# Design review: a nanobody against an archaeal MoaD/ThiS family protein

Target, a MoaD/ThiS family protein from Archaea: MMQQQQHVLIRLVGDGGEHELTMAEGATVREALLAANLLPSLHIVSHEQQVLPMTTALQGDVTLEVTRIASGG

Starting nanobody, numbered sequentially along the chain: EVQLVESGGGLVQPGGSLTLSCAASGFLSSSYVLAWYRQAPGKKRELVAFIDEEGYKYYMDSVKGRFTISRDNAKNSVYLQMNSLRAEDTAVYYCAATSSTRLKASWGQGTLVTVSS

Structure prediction before any mutation:
């Protein structure tokens, strides 16, 4: 019996490098950062140049833009 | 779902101050990120400041120390206090709210700020 798993492909681009993550459907932006070994307290995550909450649930395949905020500039 | 209305824009001299207000109608859960963006003529829209669901505040470098973002949950509103205004702050300012359940912000109509002597 095959069991279909619901996963999403999350691509992070920008600061911290490029990452391709396979995560469970509903994984949060915070969880995606942690899976990429990026500190949520030091990064802003955006989609189409719109800032997302860290608690955003990712329900489909998506590319997210990461910006580091720790160095002031 | 959420509708946002900005107010408080206008013409001000360099060194002056303005307070922008953004009132939300409809449901605004505690999980929203509330932000101010601005767009000058011929330029891309840029993030000016945001306040997240935990109360963390971010400011772009060029406004840090001059602008203050705040929210009033009882009034379902977010504010941008702008001090020491400069000509390069001239832009249409947009309020945006982004929930944890979608990837797109809800946007206000914009309010024009002109800093000119």
């Amino acid at each position: 019996m095959m069991q279909q798993q619901q996963h999403v492909l999350i691509r992070l681009v920008g600061d911290g490098g490029e990452h391709e993550l396979t995560m469970a459907e509903g994984a949060t932006v915070r969880e995606a950062l942690l899976a990429a070994n990026l500190l949520p307290s030091l990064h802003i995550v955006s989609h189409e140049q719109q800032v997302l909450p860290m608690t955003t649930a990712l329900q489909g395949d998506v590319t997210l833009e990461v910006t580091r905020i720790a160095s002031g500039g | 779902e959420v509708q946002l209305v900005e107010s408080g824009g206008g013409l001000v001299q360099p060194g002056g101050s303005l307070t922008l207000s953004c009132a939300a109608s409809g449901f605004l859960s505690s999980s929203y990120v509330l932000a101010w963006y601005r767009q000058a003529p011929g330029k891309k829209r840029e993030l000016v400041a945001f306040i997240d669901e935990e109360g963390y505040k971010y400011y772009m470098d060029s406004v840090k120390g001059r602008f203050t973002i705040s929210r009033d949950n009882a009034k379902n509103s977010v504010y941008l206090q702008m001090n020491s205004l400069r000509a390069e702050d001239t832009a249409v300012y947009y309020c945006a709210a982004t929930s944890s359940t979608r990837l797109k912000a809800s946007w206000g109509q914009g309010t024009l700020v002109t800093v000119s002597s």

All structures and binding changes here are computed predictions, not laboratory measurements.

## V33W, S99F, R102L and A105Y

In the starting design, the first template, binder Val33 rests against target Pro53, and Ala105 makes a backbone hydrogen bond to target Gln50. Binder Ser99 and Arg102 only graze the target. Grafting V33W, S99F, R102L and A105Y onto the template greatly loosens its predicted grip. No reliable pose emerges. The added aromatic bulk may crowd the interface, but no single mutation can be blamed.

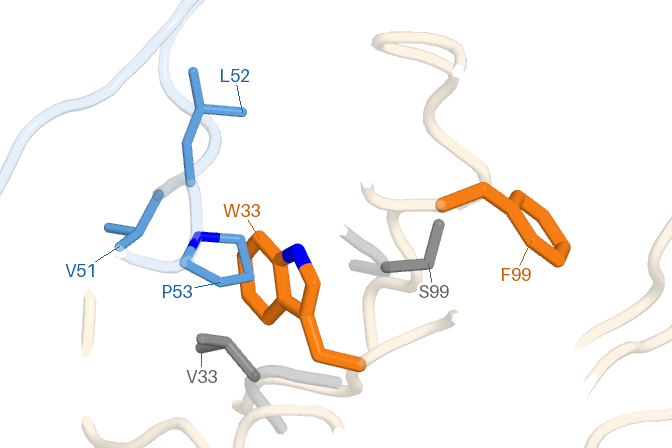
V33W and S99F near target Val51, Leu52 and Pro53, with old side chains in gray, new ones in orange and target residues in blue. Each close-up shows one of several predicted models, with close polar atoms joined by dashes; the text goes by what most predictions agree on, which may be fewer bonds.

## F50Y, E53N and S100G

Binder Phe50 lies against target Ile44 and Val51, and Glu53 hydrogen-bonds to target Thr55. Binder Ser100 touches that threonine and pairs backbones with target Ala57. With F50Y, E53N and S100G, the binder is predicted to hold the target less firmly.

Tyr50 keeps the packing, but Asn53 has no lasting contact and Gly100 loses the backbone pairing. These losses probably outweigh a new hydrogen bond from binder Ser31 to target Thr55.

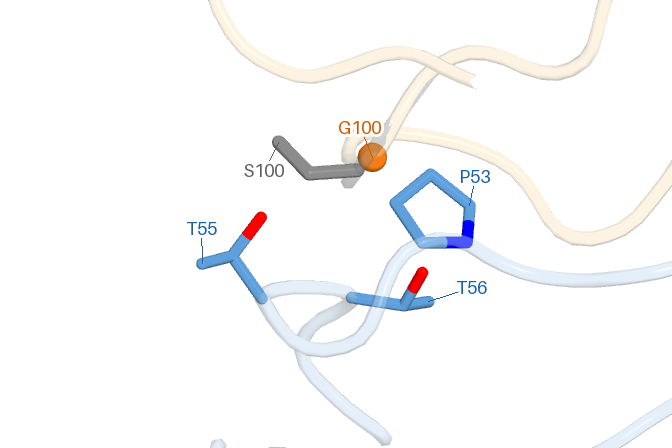
S100G beside target Pro53, Thr55 and Thr56.

## V33L, F50L, S100Y and L103I

Binder Leu103 sits against target His47 and Leu52, with its backbone bonded to the histidine. It changes along with binder Val33, Phe50 and Ser100, whose target partners include Pro53, Val51 and Thr55 respectively. Against the target, this variant is predicted to perform far worse than the template. Its placement is uncertain, so contacts cannot explain the loss.

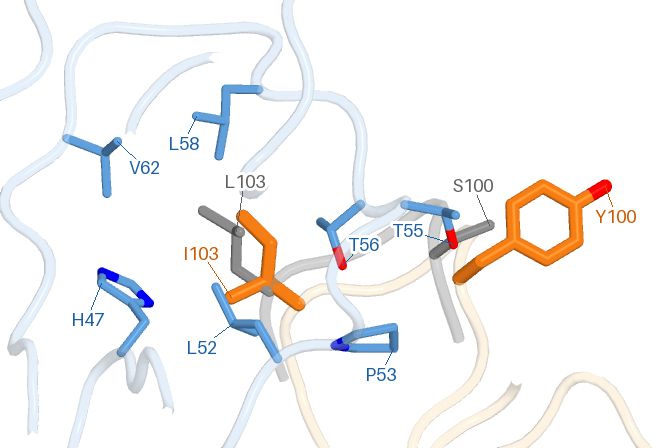
L103I and S100Y among target His47, Leu52, Pro53 and Thr55.

## V33Y, F50L and L103V

These mutations replace binder Val33 over target Pro53, Phe50 over target Ile44 and Val51, and Leu103 over target His47 and Leu52. The variant is expected to bind much less tightly than the template, and it has no dependable pose. All the replacements can make hydrophobic contacts, which suggests that size and shape also matter somewhere in this group.

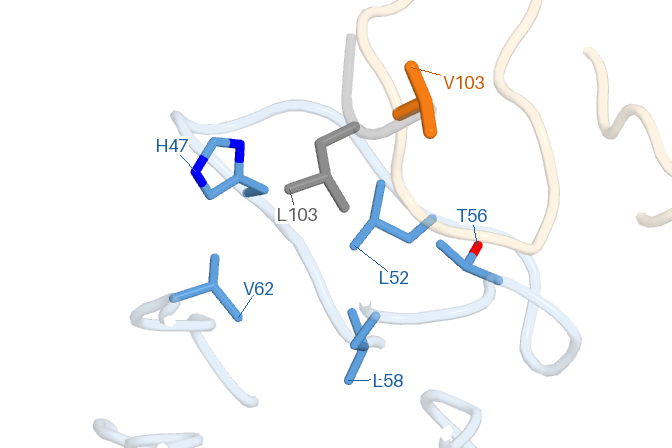
L103V, laid onto the template's pose, near target His47, Leu52 and Leu58.

## V33S, L103Y and A105T

Binder Val33, on target Pro53, becomes small and polar. Binder Leu103 and Ala105, whose backbones bond to target His47 and Gln50 respectively, both grow. All told, the variant is modelled as binding far more weakly. The complex cannot be placed with confidence. Lost hydrophobic cover and crowding along CDR3 are both possible causes.

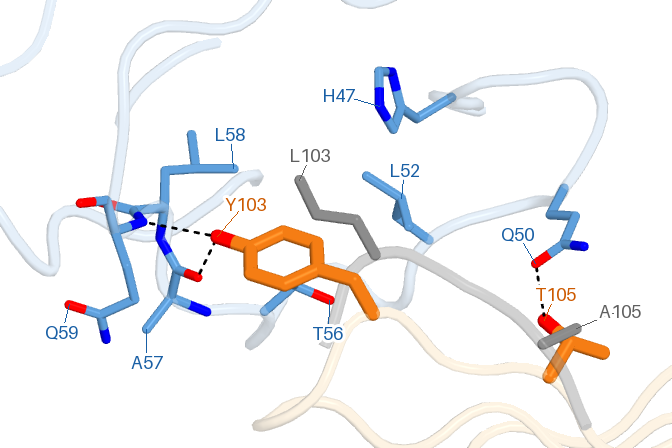
L103Y and A105T near target His47, Gln50 and Leu52.

## F50Q

Binder Phe50, whose ring covers target Ile44 and Val51, changes alone. Grafting F50Q onto the template sharply weakens its predicted grip and leaves no trustworthy pose. Here the loss belongs to one position. A polar, flexible amide is probably a poor substitute for a flat hydrophobic ring against these aliphatic side chains.

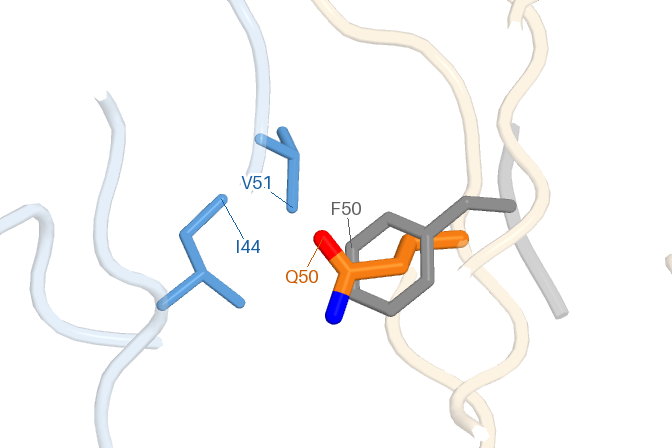
F50Q opposite target Ile44 and Val51.

## S100P

Binder Ser100, in CDR3, leans on target Thr55 and shares a backbone hydrogen bond with target Ala57. With S100P, the binder is predicted to hold the target more firmly, and this variant becomes the template.

Pro100 keeps those contacts and also packs against target Pro53. Because its ring restricts the backbone, proline may hold the loop in a shape suited to pairing with the target.

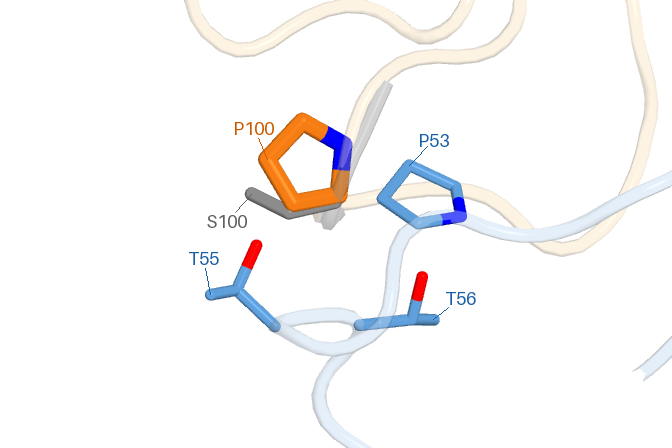
S100P next to target Pro53, Thr55 and Thr56.

## E53Y

Binder Glu53, in CDR2, hydrogen-bonds to target Thr55. Against the target, the E53Y variant is predicted to perform far worse than the template. Tyr53 rests on the threonine without bonding to it. This spot appears to need a well-placed hydrogen-bond acceptor, for which aromatic packing does not compensate.

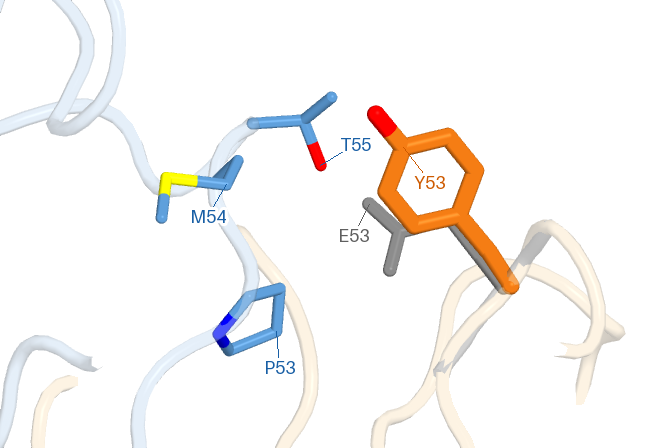
E53Y beside target Pro53, Met54 and Thr55.

## S31G, E53A, R102T and K104A

Binder Glu53 supplies its bond to target Thr55, while binder Ser31, Arg102 and Lys104 only brush the surface. This variant is expected to bind much less tightly than the template.

Ala53 makes no stable contact, and the other new residues remain marginal. The hydrogen bonds from binder Leu103 to target His47 and from binder Trp107 to target Gln50 also disappear. Losing the carboxylate is a plausible contributor, though it is not isolated here.

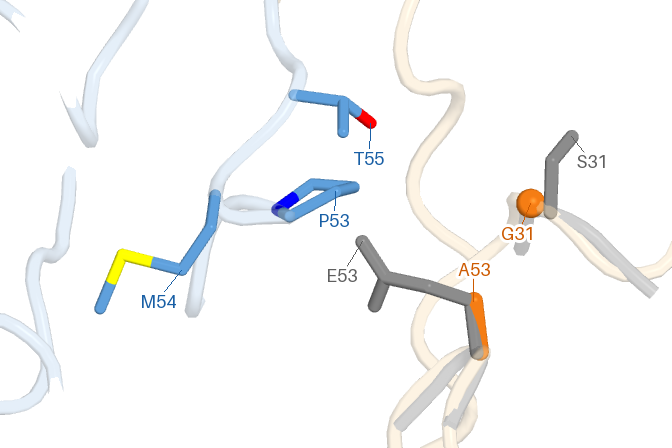
E53A and S31G near target Pro53, Met54 and Thr55.

## Y56R, S99A and K104R

In the template, CDR2 residue Tyr56 lies against target Ile69, while binder Ser99 and Lys104 make only glancing contact. All told, the variant is predicted to bind more strongly, and all three mutations enter the template.

Arg56 hydrogen-bonds to the backbone of target Pro40, Ser41 and His43, and binder Glu53 gains a bond to the backbone of target Thr55. Ala99 and Arg104 stay peripheral. Arg56 is the likeliest contributor, since a long side chain rich in donors suits exposed carbonyls, but its companions may share the credit.

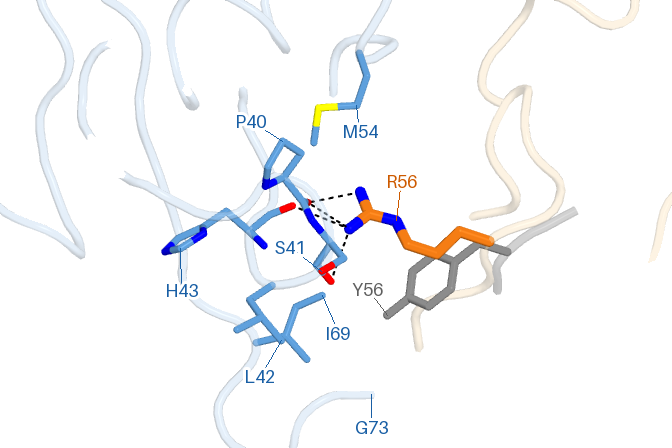
Y56R among target Pro40, Ser41, His43 and Ile69.

## R56N, Y58F and L103I

Binder Arg56 bonds to the target backbone, Tyr58 covers target Ile44 and Ile69, and Leu103 meets target His47 and Leu52. Grafting R56N, Y58F and L103I onto the template greatly loosens its modelled grip.

Asn56 falls out of steady contact and Phe58 retains only target Ile69, while Ile103 preserves the leucine's contacts. Binder Thr98 loses its bond to the backbone of target Val51. New contacts, including a salt bridge from binder Arg104 to target Glu48, do not compensate. Asparagine may be too short to reach the carbonyls.

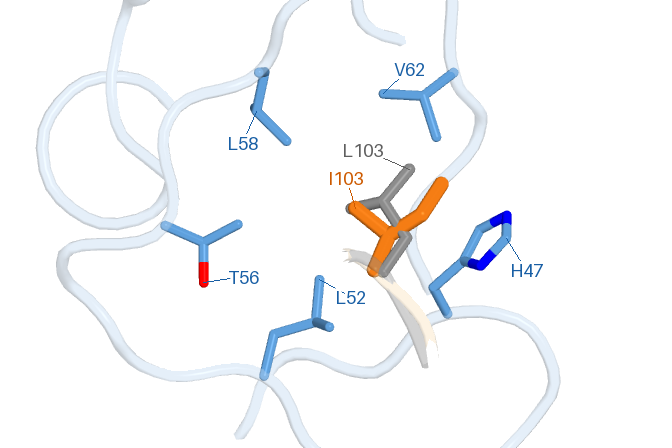
L103I beside target His47, Leu52 and Leu58.

## F50Y, Y58W and P100Y

Binder Phe50 and Tyr58 together cover target Ile44, Val51 and Ile69, and Pro100 sits on target Pro53 and Thr55. With F50Y, Y58W and P100Y, the binder is predicted to hold the target far less firmly. There is no credible pose to inspect. Every replacement is larger, so crowding is a reasonable guess.

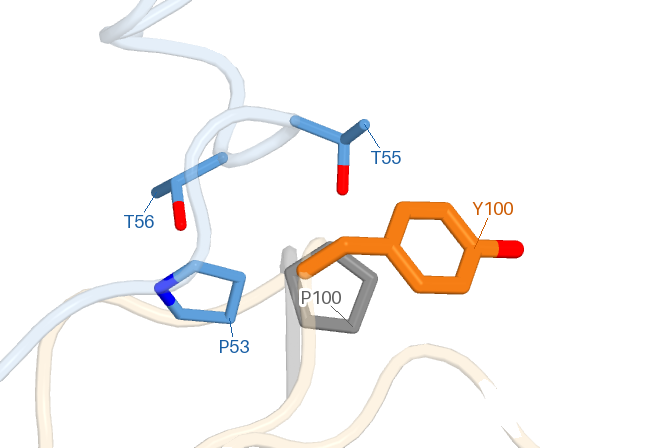
P100Y near target Pro53, Thr55 and Thr56.

## P100S

This mutation returns binder Pro100, which touches target Pro53 and Thr55 and pairs with target Ala57, to serine. Against the target, the P100S variant is predicted to perform worse than the template. Ser100 makes the same contacts, so they do not explain the difference. That fits the idea that proline helps by stiffening the loop.

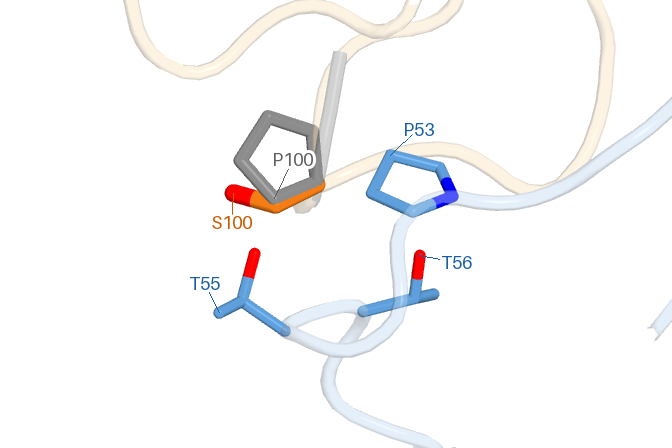
P100S alongside target Pro53, Thr55 and Thr56.

## E53D, E54Y, K57I and A99P

Binder Glu53 now bonds to target Thr55 and to the backbone of target Met54 and Thr55, while Glu54 forms a salt bridge with target Arg30. Binder Lys57 has no steady contact, and Ala99 hardly any. The variant is expected to bind more tightly than the template and replaces it, carrying all four mutations.

Asp53 keeps the hydrogen bonds and packs against target Pro53 and Met54. Tyr54 hydrogen-bonds to target Arg30 and lies against both it and Met54. Ile57 and Pro99 add no contacts. Binder Val33 gains target Val51, while binder Tyr58 leaves target Ile44. Closer packing around the methionine may explain the gain, although a stiffer CDR3 could contribute.

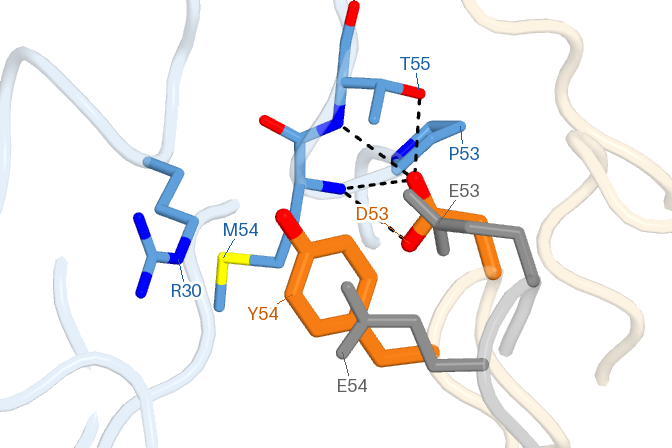
E53D and E54Y near target Arg30, Pro53, Met54 and Thr55.

## R56K

Binder Arg56 donates hydrogen bonds to the backbone of target Pro40, Ser41 and His43. All told, the R56K variant has about the same predicted binding, and the template keeps arginine.

Lys56 still bonds to target Pro40 and His43 and adds packing on Ile69, while binder Tyr58 regains target Ile44. Either long, positively charged donor appears to serve.

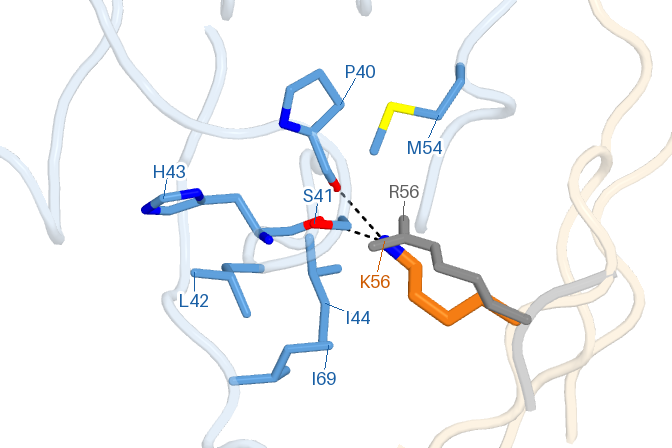
R56K among target Pro40, Ser41, His43 and Ile69.

## Y54F, R56S and T98R

Binder Tyr54 engages target Arg30 and Met54, Arg56 reaches the target backbone, and Thr98 rests on target Pro53. Grafting Y54F, R56S and T98R onto the template severely loosens its predicted grip. No pose is well supported. Removing hydrogen-bonding groups from CDR2 could be responsible, as could forcing a long charged residue against the target's proline.

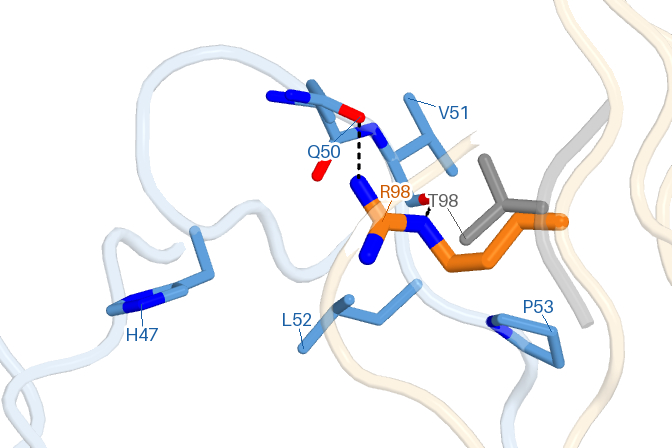
T98R near target His47, Gln50, Val51 and Pro53.

## D53L, Y54T, Y58F and P100A

Binder Asp53 and Tyr54 surround target Met54 and bond to target Thr55 and Arg30 respectively. Binder Tyr58 touches target Ile69, and Pro100 touches target Pro53. With these mutations, the binder is predicted to hold the target much less firmly.

Leu53 only packs against target Thr55, Thr54 has no persistent contact, and binder Leu103 loses its bond to target His47. Phe58 and Ala100 keep their predecessors' contacts, so suspicion falls mainly on binder positions 53 and 54, though losing proline may add to the cost.

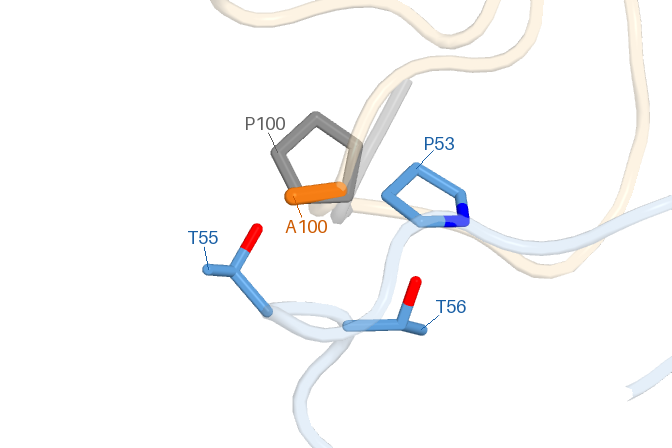
P100A beside target Pro53, Thr55 and Thr56.

## S30D

Binder Ser30, in CDR1, has no regular partner on the target. The S30D variant is predicted to perform on par with the template, which is retained. Asp30 finds no partner either, so the added charge probably lies too far away to matter.

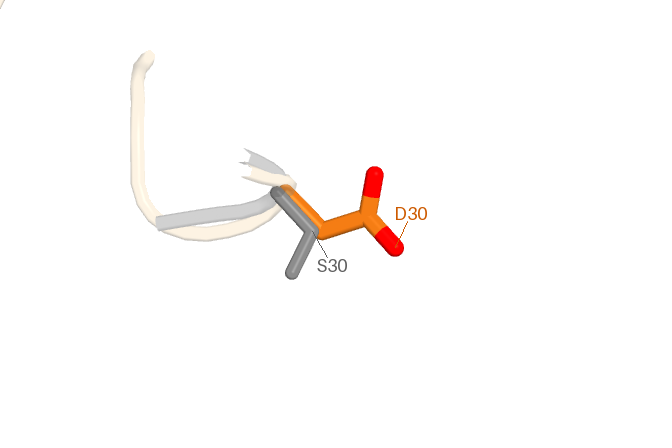
S30D, with no target residue close enough to be drawn.

## The resulting design and what the target wants

The best design overall is the variant that introduces E53D, E54Y, K57I and A99P. Relative to the start it carries E53D, E54Y, Y56R, K57I, S99P, S100P and K104R. It is predicted to bind far better than the starting nanobody, with a confidently modelled interface.

Final sequence: EVQLVESGGGLVQPGGSLTLSCAASGFLSSSYVLAWYRQAPGKKRELVAFIDDYGRIYYMDSVKGRFTISRDNAKNSVYLQMNSLRAEDTAVYYCAATPPTRLRASWGQGTLVTVSS

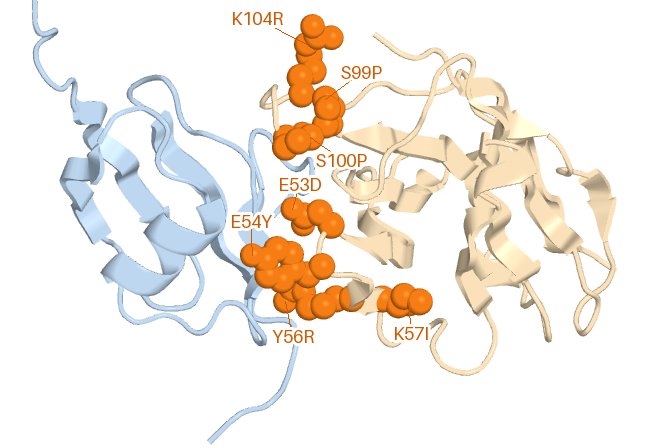
The whole final complex, with the target in pale blue, the binder in pale orange and side chains that differ from the start as orange spheres.

The predictions favor keeping the hydrophobic center, where binder Val33, Leu47, Phe50 and Thr98 cover target Ile44, Val51 and Pro53. Nearby, binder Tyr58 meets target Ile69, and Leu103 meets target His47 and Leu52. Of these binder residues, only Phe50 is tested alone. Hydrogen bonds from binder Tyr37, Ala105 and Trp107 secure target Gln50 and Val51.

Around that center, they favor a carboxylate at binder position 53 for target Thr55 and its neighboring backbone, and arginine or lysine at 56 for the target carbonyls around Pro40 and His43. Proline is preferred at binder position 100, where CDR3 pairs with target Ala57. Tyrosine at 54 appears to suit target Arg30 and Met54, although its benefit is seen only in combination.

They argue against glutamine at binder position 50 and against side chains at 53 that give up the hydrogen bonds. With less certainty, because the evidence comes from combined mutations, they also disfavor short residues at 56 and bulky ones at 33, 98 or 100.